# Reading the interface of a minibinder against PasA

The target is PasA, a protein from Pseudomonadota; the sequence used here may represent one domain of it.

Target sequence: MSQAQAFANHSMYMASILIESWAQSELAAKSPVNALNAAFAPAVKLHLLDAYGWFLIALRRESQLPSKPPHNTQALTALPAGIEQPPEVKELQLLEQSGWLKALTSPIPLGMPARQASNILVSEGSYPDLAKVTEWRDALESLLQRQSDAIEES

The site is almost entirely helical, and the design placed against it is a minibinder of 73 residues.

Starting binder sequence: MSEFARKLKAEVQGAEEEGTLKRLLGIAQAALAASTDPEDRTVYKQLIMLLKIKLGLVDREKRAAANGLKRWQ

The predicted pose of the binder on its target:
């Protein structure tokens, strides 16, 4: 397993820890659902994007690891002239155009914070909910598993 | 919320061992299939989701340990 793959697996584990904490918080019903979405979704999304980015680095077989992983294929370091992207990266460039991977790699559209009953500020509900980020995590896990053999063979 | 649902919720929230998690998942799924009360059904769906998340974490830790062993062979 490359160092980039190890970093990706670590980021997936961090996301999974937060998803459990989020699910426990929803079950406890001590905070409004919209507040939980605002509190947890950005952090889970960050860890999922880090996992995806380290996986992109692994597919590129980069010997020097950046201090922060790219969060989409457009953020990858440019290749020298005459060198094409790996086929796996080209596939991901296409997959980023629609569906769950587009949603994951797109910014969260933020509304203006609004005061809700007393002094609590809440978002206007633009954050993904627990079901959505769990769907992203499962899809990313499957993608990483399917592509791991390609990394080891090349 | 029924007393059964309340007790099951408390057991699920504290459960960590894989065998216990799998047993509770089966109980929650059966409870959802048998229940007609909307409030109880919502709780059972939440418990099923949480149990699957907890089992995923257990599986992840098992894969991490196995990968460590393979590296040292």
């Amino acid at each position: 397993m490359s160092q980039a793959q190890a970093f990706a697996n670590h980021s997936m584990y961090m996301a999974s820890i937060l998803i459990e904490s989020w699910a426990q918080s929803e079950l406890a019903a001590k905070s409004p659902v919209n507040a939980l979405n605002a509190a947890f979704a950005p952090a889970v999304k960050l860890h999922l994007l880090d996992a995806y980015g380290w996986f992109l680095i692994a597919l590129r077989r980069e010997s020097q690891l950046p201090s922060k992983p790219p969060h989409n294929t457009q953020a990858l370091t440019a290749l020298p002239a005459g060198i094409e992207q790996p086929p796996e990266v080209k596939e991901l460039q296409l997959l980023e155009q629609s569906g769950w991977l587009k949603a994951l790699t797109s910014p969260i559209p933020l509304g203006m914070p609004a005061r809700q009953a007393s002094n609590i500020l809440v978002s206007e509900g633009s954050y993904p909910d627990l079901a959505k980020v769990t769907e992203w995590r499962d899809a990313l896990e499957s993608l990483l598993q399917r592509q791991s053999d390609a990394i080891e063979e090349s | 919320m029924s007393e059964f649902a309340r007790k099951l919720k408390a057991e699920v929230q504290g459960a960590e061992e894989e065998g216990t998690l799998k047993r509770l998942l089966g109980i929650a799924q059966a409870a959802l299939a048998a229940s007609t009360d909307p409030e109880d059904r919502t709780v059972y769906k939440q418990l099923i989701m949480l149990l699957k998340i907890k089992l995923g974490l257990v599986d992840r830790e098992k894969r991490a340990a196995a990968n460590g062993l393979k590296r040292w062979q």

On the target, one stretch of the site runs from N9 and Y13 through I19, E20, A23 and Q24 to E26, L27 and A28. Another contributes L130, A131, T134, R137 and E141. The starting binder meets this mix of nonpolar and charged side chains with its first and third helices.

All structures here are computed, and calculation rather than experiment decides whether an edit strengthens binding, weakens it or leaves it alone. Each step edits the binder and is compared with the baseline, the best design so far. Edits carry forward only when they produce a new baseline.

## 1. Q46R

Binder Q46, in helix 3, rests against target L27. What happens when it becomes a longer, positively charged arginine?

Predicted binding is about the same, so the baseline stays. R46 keeps the L27 contact, reaches target E26 and hydrogen bonds to its backbone. The cost of ordering a flexible side chain may offset these additions.

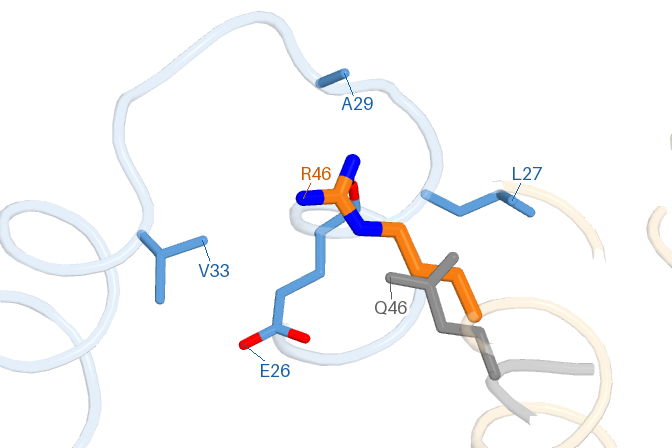
Q46R near target E26 and L27, with the old side chain in gray, the new one in orange and target residues in blue. Each close-up shows one of several predicted models, with close polar atoms joined by dashes; the text follows the consensus of the predictions, so the two can differ.

## 2. M49Q/R60I

In helix 3, binder M49 touches target L130 and A131. Binder R60 lies against target M12 and Y13, hydrogen bonds to the N9 backbone and forms a salt bridge with E141. How does replacing both play out?

The calculation finds little difference. Q49 retains L130 and I60 retains Y13, while binder N67 and L69 pick up target M1 and A6. The lost interactions may be dispensable, or the changes may compensate for each other.

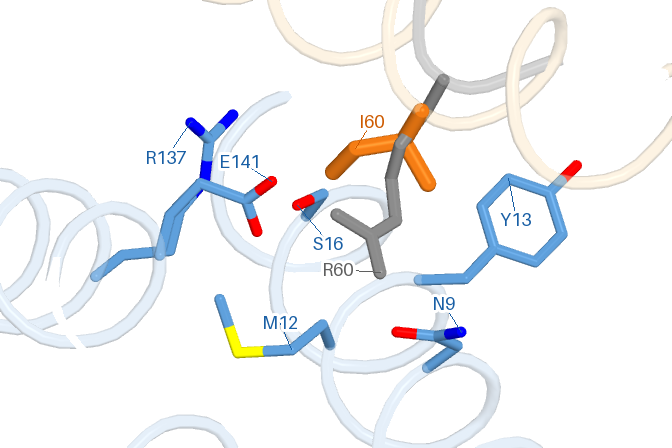
The R60I edit, with target N9, M12, Y13 and E141.

## 3. N67S

Binder N67, late in helix 3, only grazes target M1. Does a smaller polar residue make a difference?

Predicted binding is essentially unchanged. Serine brushes M1 just as lightly, suggesting that this peripheral position contributes little with either side chain.

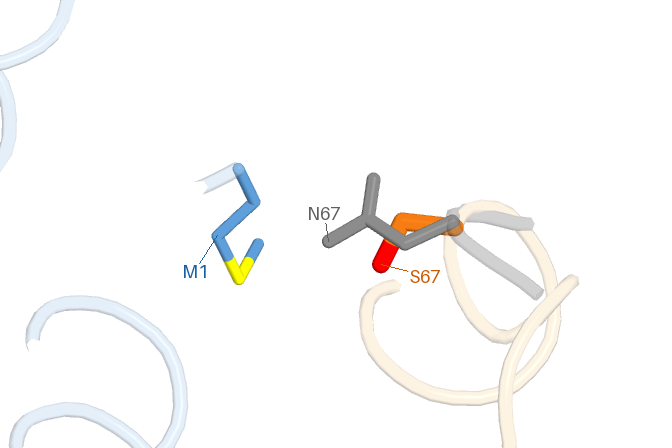
N67S beside target M1.

## 4. K54L

Binder K54, in helix 3, lies against target E20 and forms a salt bridge with it. How does a nonpolar leucine fare here?

The edit is predicted to impair binding severely, and the binder can no longer be placed reliably on the target. A likely reason is that leucine removes the charge partner of E20 and puts hydrocarbon beside a carboxylate that needs polar company.

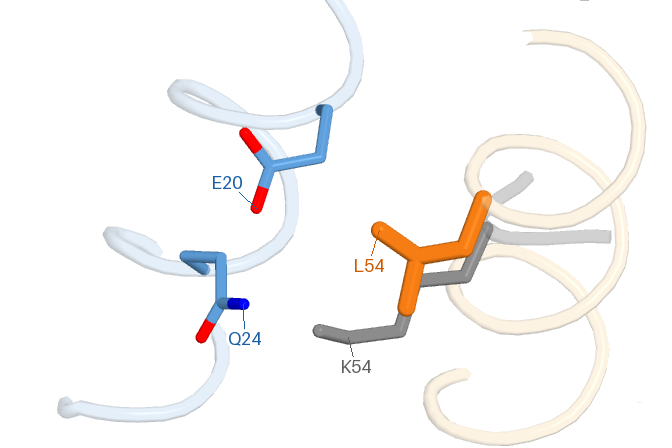
K54L, shown with target E20 and Q24.

## 5. K9L/Q13N

Binder K9 and Q13, in helix 1, both contact target L27, and K9 also hydrogen bonds to its backbone. What follows from making one nonpolar and shortening the other?

The calculation strongly disfavors the pair and yields no trustworthy arrangement of the complex. Leucine cannot donate the side-chain hydrogen bond, and asparagine may fall short of L27, but this step cannot separate their effects.

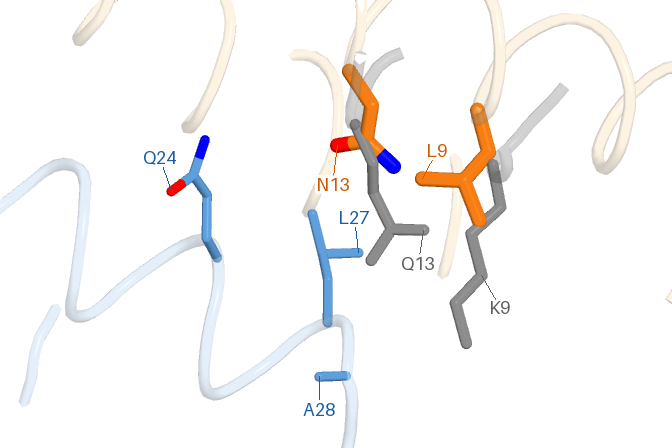
K9L/Q13N near target Q24, L27 and A28.

## 6. R60F

Binder R60 spans target N9, M12, Y13 and E141. What does an aromatic ring do in its place?

The variant comes out roughly level with the baseline in the calculation. F60 leans on N9 and Y13, without the hydrogen bond or salt bridge. Together with step 2, this suggests that the polar interactions of R60 are not essential in this baseline.

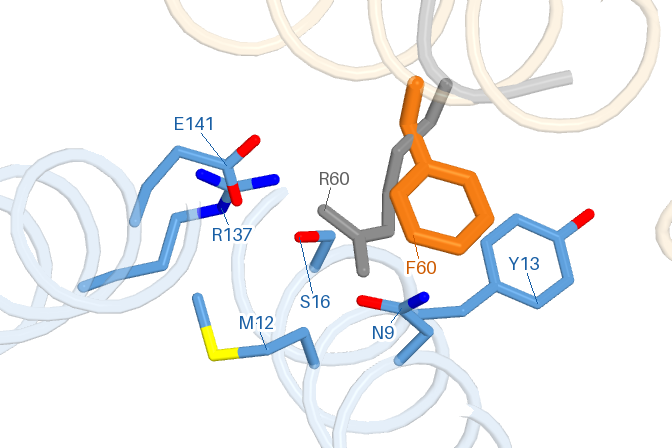
R60F among target N9, M12, Y13 and E141.

## 7. M49R

Binder M49 offers a flexible, nonpolar chain to target L130 and A131. How does the position respond to a positive charge?

No appreciable change in binding is predicted. R49 still touches L130 and adds a salt bridge to target E26. An exposed ion pair competes with water, which may explain why this one brings no net benefit.

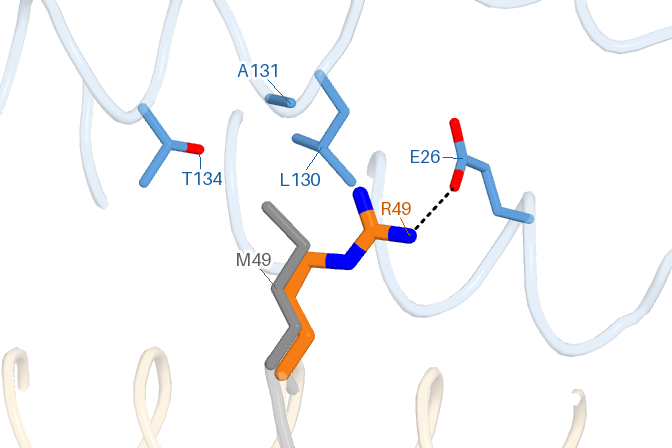
M49R with target E26, L130 and A131.

## 8. K54N

Binder K54 pairs its charge with target E20. What if it becomes asparagine, which is polar but short and neutral?

This edit is predicted to impair binding, and the binder's placement becomes uncertain. The penalty is smaller than with leucine, yet polarity alone seems insufficient. Both substitutions point to a need for a positive charge within reach of E20.

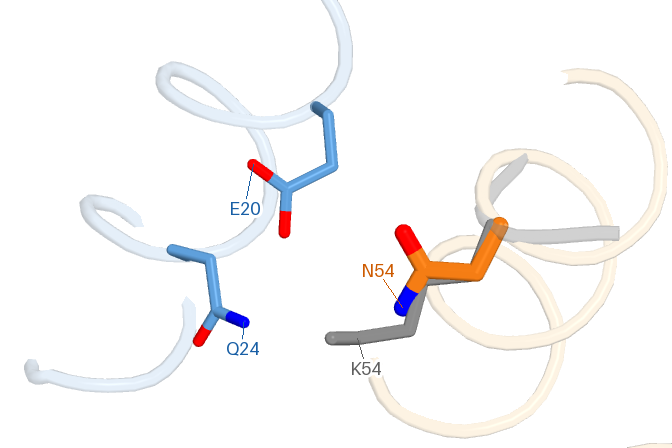
K54N alongside target E20 and Q24.

## 9. Q13Y

Binder Q13 sits against target L27. How does a bulky tyrosine compare?

It is disfavored by the calculation. The binder's new tyrosine still touches L27, so the contacts do not explain the loss. A rigid ring may simply fit this space less comfortably than a flexible glutamine.

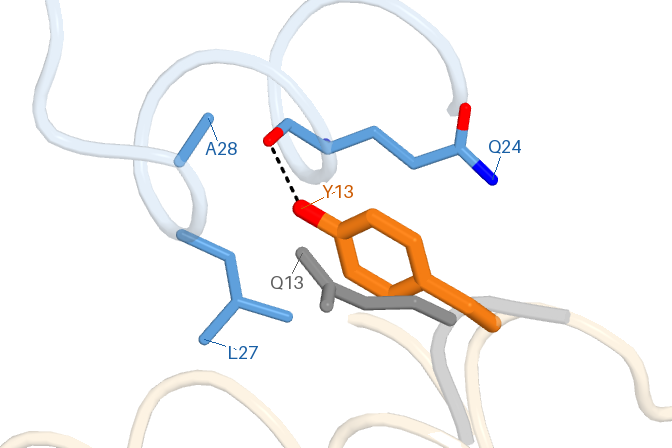
Q13Y near target Q24, L27 and A28.

## 10. I53F

Binder I53, in helix 3, nestles against target I19 and E20. What comes of a larger hydrophobic side chain?

A large loss of binding is predicted, with no dependable model of the bound state. Isoleucine probably fills a confined space, where a phenyl ring would hold the binder and target helices apart.

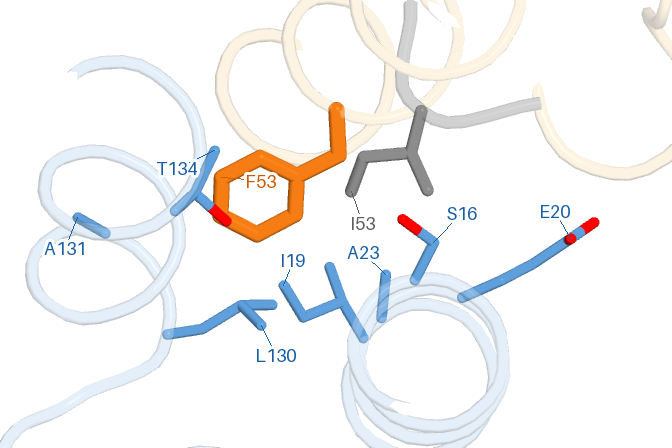
I53F with target I19, E20, A23, L130 and T134.

## 11. L50V

Binder L50, about a helical turn from I53, covers target A23 and Q24. What is the effect of trimming it to valine?

The calculation disfavors the edit. V50 keeps A23 but exchanges Q24 for L27, and new contacts from binder L69 and W72 to target M1 and H10 do not make up the difference. Valine's shorter reach and lower preference for helices could both contribute.

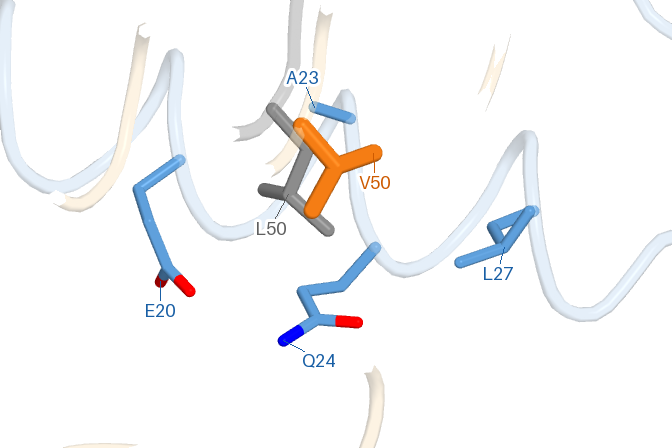
L50V facing target A23, Q24 and L27.

## 12. K9I

Binder K9 touches target L27 and hydrogen bonds to its backbone. What happens with isoleucine here, while binder Q13 is left alone?

Predicted binding holds about steady. I9 makes only glancing contact with L27, and Q13 gains contact with target Q24. The lysine's hydrogen bond appears dispensable. That casts suspicion on Q13N in step 5, although leucine and isoleucine need not behave alike.

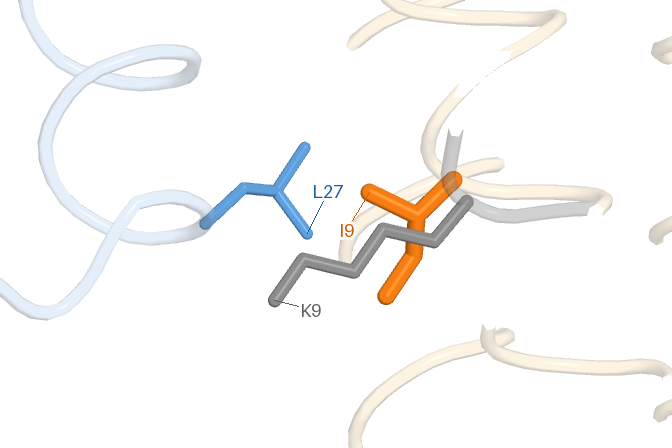
K9I next to target L27.

## 13. L57R

Binder L57, in helix 3, lies across target Y13, S16, I17 and E20. How does exchanging it for arginine turn out?

The edit is predicted to improve binding greatly, and L57R enters the baseline. The binder shifts, and R57 forms a salt bridge with E20 as binder K54 gives up its own. Binder R60 moves from target M12 and Y13 toward R137 and E141.

Arginine's long reach and broad charged tip probably make it a better partner for E20. The gain comes even though the shift brings binder E16 near that same negative charge.

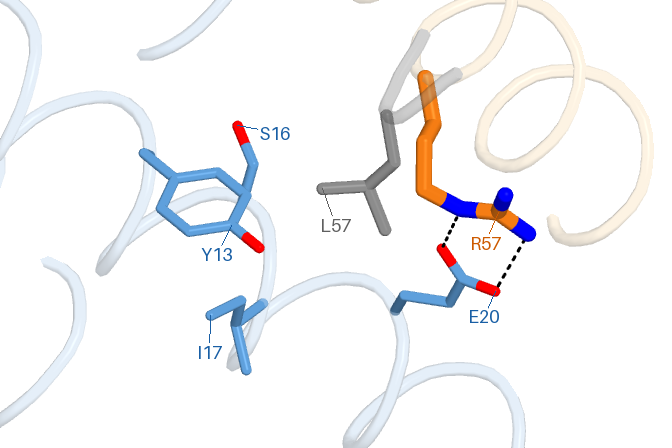
L57R with target Y13, S16, I17 and E20.

## 14. R63Y

Binder R63, in helix 3, forms a salt bridge with target E141. What changes when it becomes tyrosine?

The calculation has no real preference, so R63 stays. Y63 finds no lasting contact with the target, which suggests that the salt bridge adds little. Charge pairing seems to matter much less at E141 than at E20.

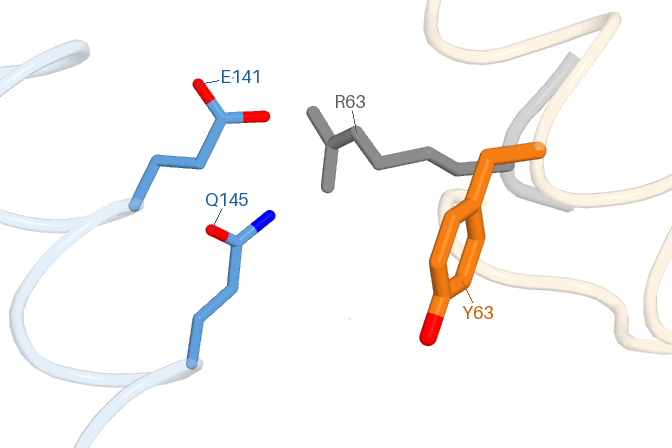
R63Y near target E141 and Q145.

## 15. R71P

Binder R71 lies in the C-terminal loop and has no persistent target contact. What does proline do there?

It is favored by the calculation, and R71P joins L57R in the baseline. P71 settles against target Y13, the backbone of binder Q73 hydrogen bonds to target N9, and binder R63 hydrogen bonds to target Q145. Proline restricts backbone motion and sits well against aromatic rings, so it may hold the tail in a shape suited to this surface.

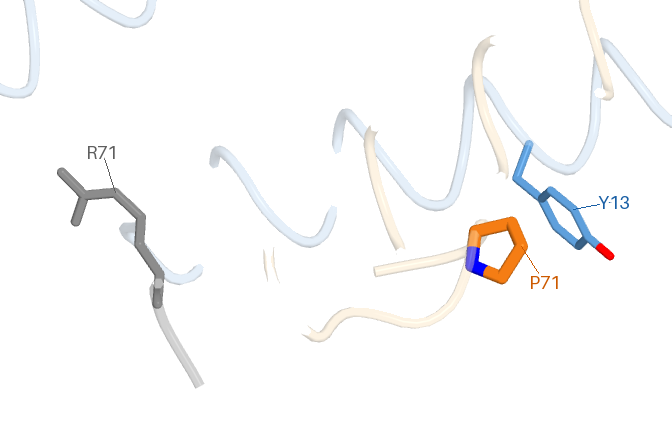
R71P beside target Y13, with the old binder superimposed on the new pose.

## 16. R57M

Binder R57 makes the salt bridge to target E20. How does methionine, also long but uncharged, compare?

The swap is predicted to impair binding, and R57 is kept. M57 contacts target Y13 and S16, binder K54 resumes its bridge to E20, and binder R60 returns to target M12 and Y13. This resembles the arrangement with leucine, supporting the idea that charge at position 57 is worth more than nonpolar contact.

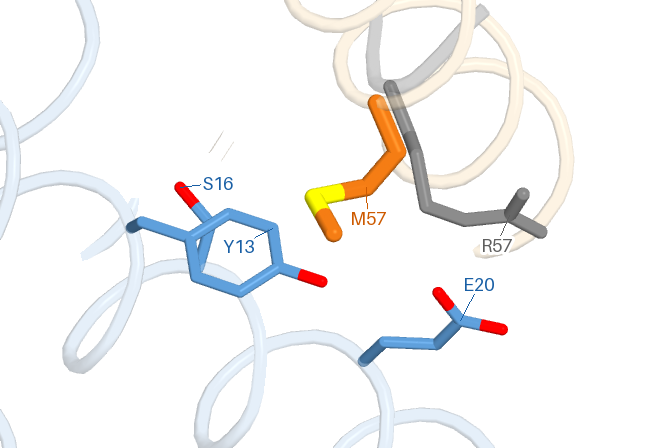
R57M with target Y13, S16 and E20.

## 17. W72R

Binder W72, next to P71 in the loop, also rests on target Y13. What results from replacing its rings with arginine?

The calculation disfavors this variant. R72 makes no stable target contact, P71 leaves Y13, and the hydrogen bonds to target N9 and Q145 disappear. Tryptophan probably helps anchor the tail, with the neighboring contacts depending on it.

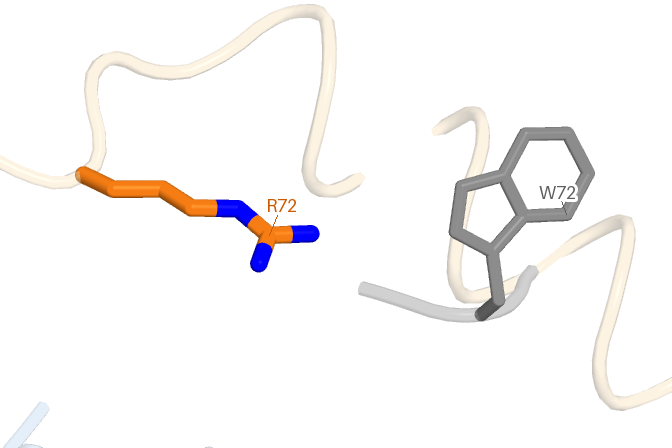
W72R, with the old binder overlaid on the new pose and no target residue near enough to draw.

## 18. I53R

Binder I53 presents a compact, nonpolar surface to target I19 and E20. How does a positive side chain fare this close to E20?

The edit is predicted to impair binding sharply. R53 does not pair with E20. It extends along target I19, A23, L130 and T134, hydrogen bonds to T134 and ends up near the positive charge of target R137. Repulsion and the cost of burying a charge likely outweigh the added contact. As with phenylalanine, size may also be a problem.

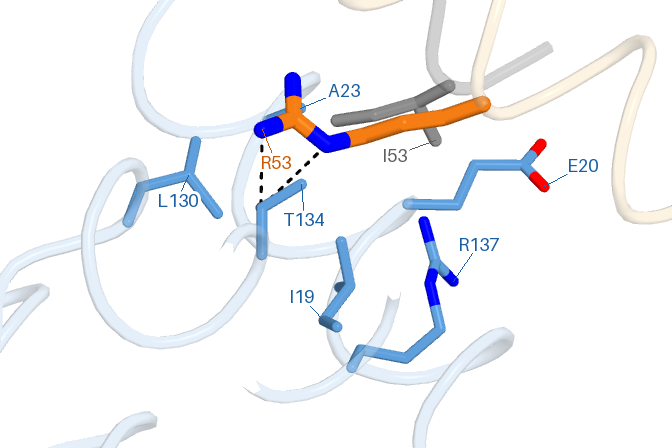
R53 from the I53R edit among target I19, E20, A23, L130, T134 and R137.

## 19. Q46K/L47A

Binder Q46 and L47, neighbors in helix 3, both touch target L27. What happens when the first gains a charge and the second shrinks?

Together they are predicted to improve binding, and both enter the baseline. K46 contacts target E26 and L27 and hydrogen bonds to the E26 backbone, while A47 still touches L27. In helix 1, binder V12 now reaches L27, and binder K9 contacts target A28 and hydrogen bonds to its backbone. The bond from binder R63 to target Q145 is lost.

Alanine may make room for helix 1 to close around L27. Arginine made similar contacts from position 46 without benefit in step 1, but on a different baseline, so neither edit can take the credit alone.

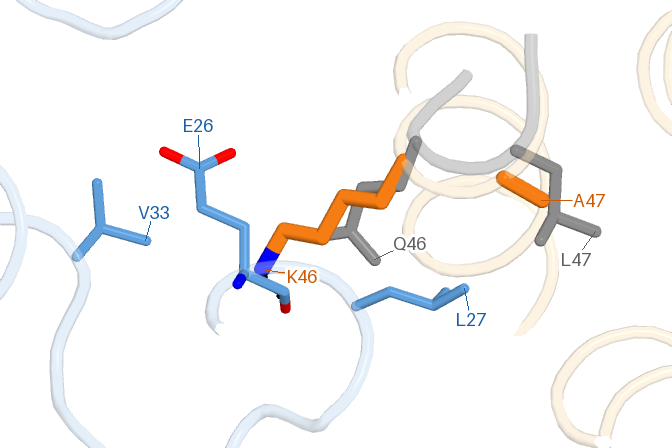
Q46K/L47A near target E26, L27 and V33.

## What PasA wants from a binder

The best design overall comes from step 19 and carries Q46K/L47A/L57R/R71P. It is predicted to bind far better than the starting design, and its interface is modelled with confidence.

Final binder sequence: MSEFARKLKAEVQGAEEEGTLKRLLGIAQAALAASTDPEDRTVYKKAIMLLKIKLGRVDREKRAAANGLKPWQ

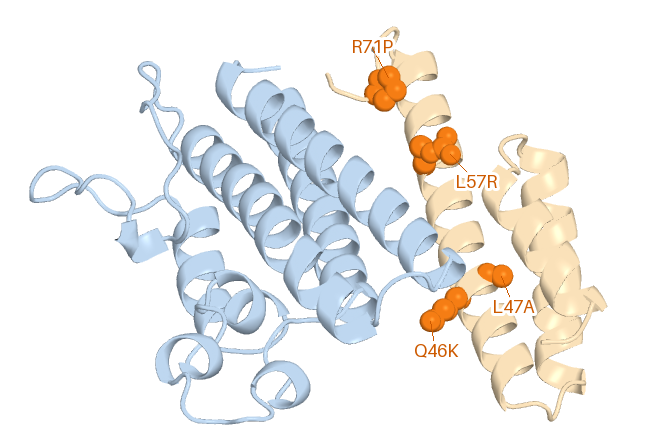
The whole final complex, with the target in pale blue, the binder in pale orange and side chains that differ from the start as orange spheres.

The predictions favor a long, positive side chain paired with target E20, best supplied here by binder R57. Beside it they favor aliphatic residues of matching size: binder I53 against target I19 and E20, and binder L50 against target A23 and Q24.

At one end of the site, the preferred arrangement surrounds target L27 with binder K46 and A47, together with K9, V12 and Q13 from helix 1. At the other, it places the rings of binder P71 and W72 on target Y13. Binder positions 49, 60, 63 and 67 tolerate the substitutions tried, so an added or lost salt bridge does not by itself foretell the outcome.

The predictions argue against an aromatic or positively charged residue at binder position 53, a shorter one at 50, tyrosine at 13 and arginine in place of W72. They also disfavor removing the charge from whichever binder residue is pairing with target E20.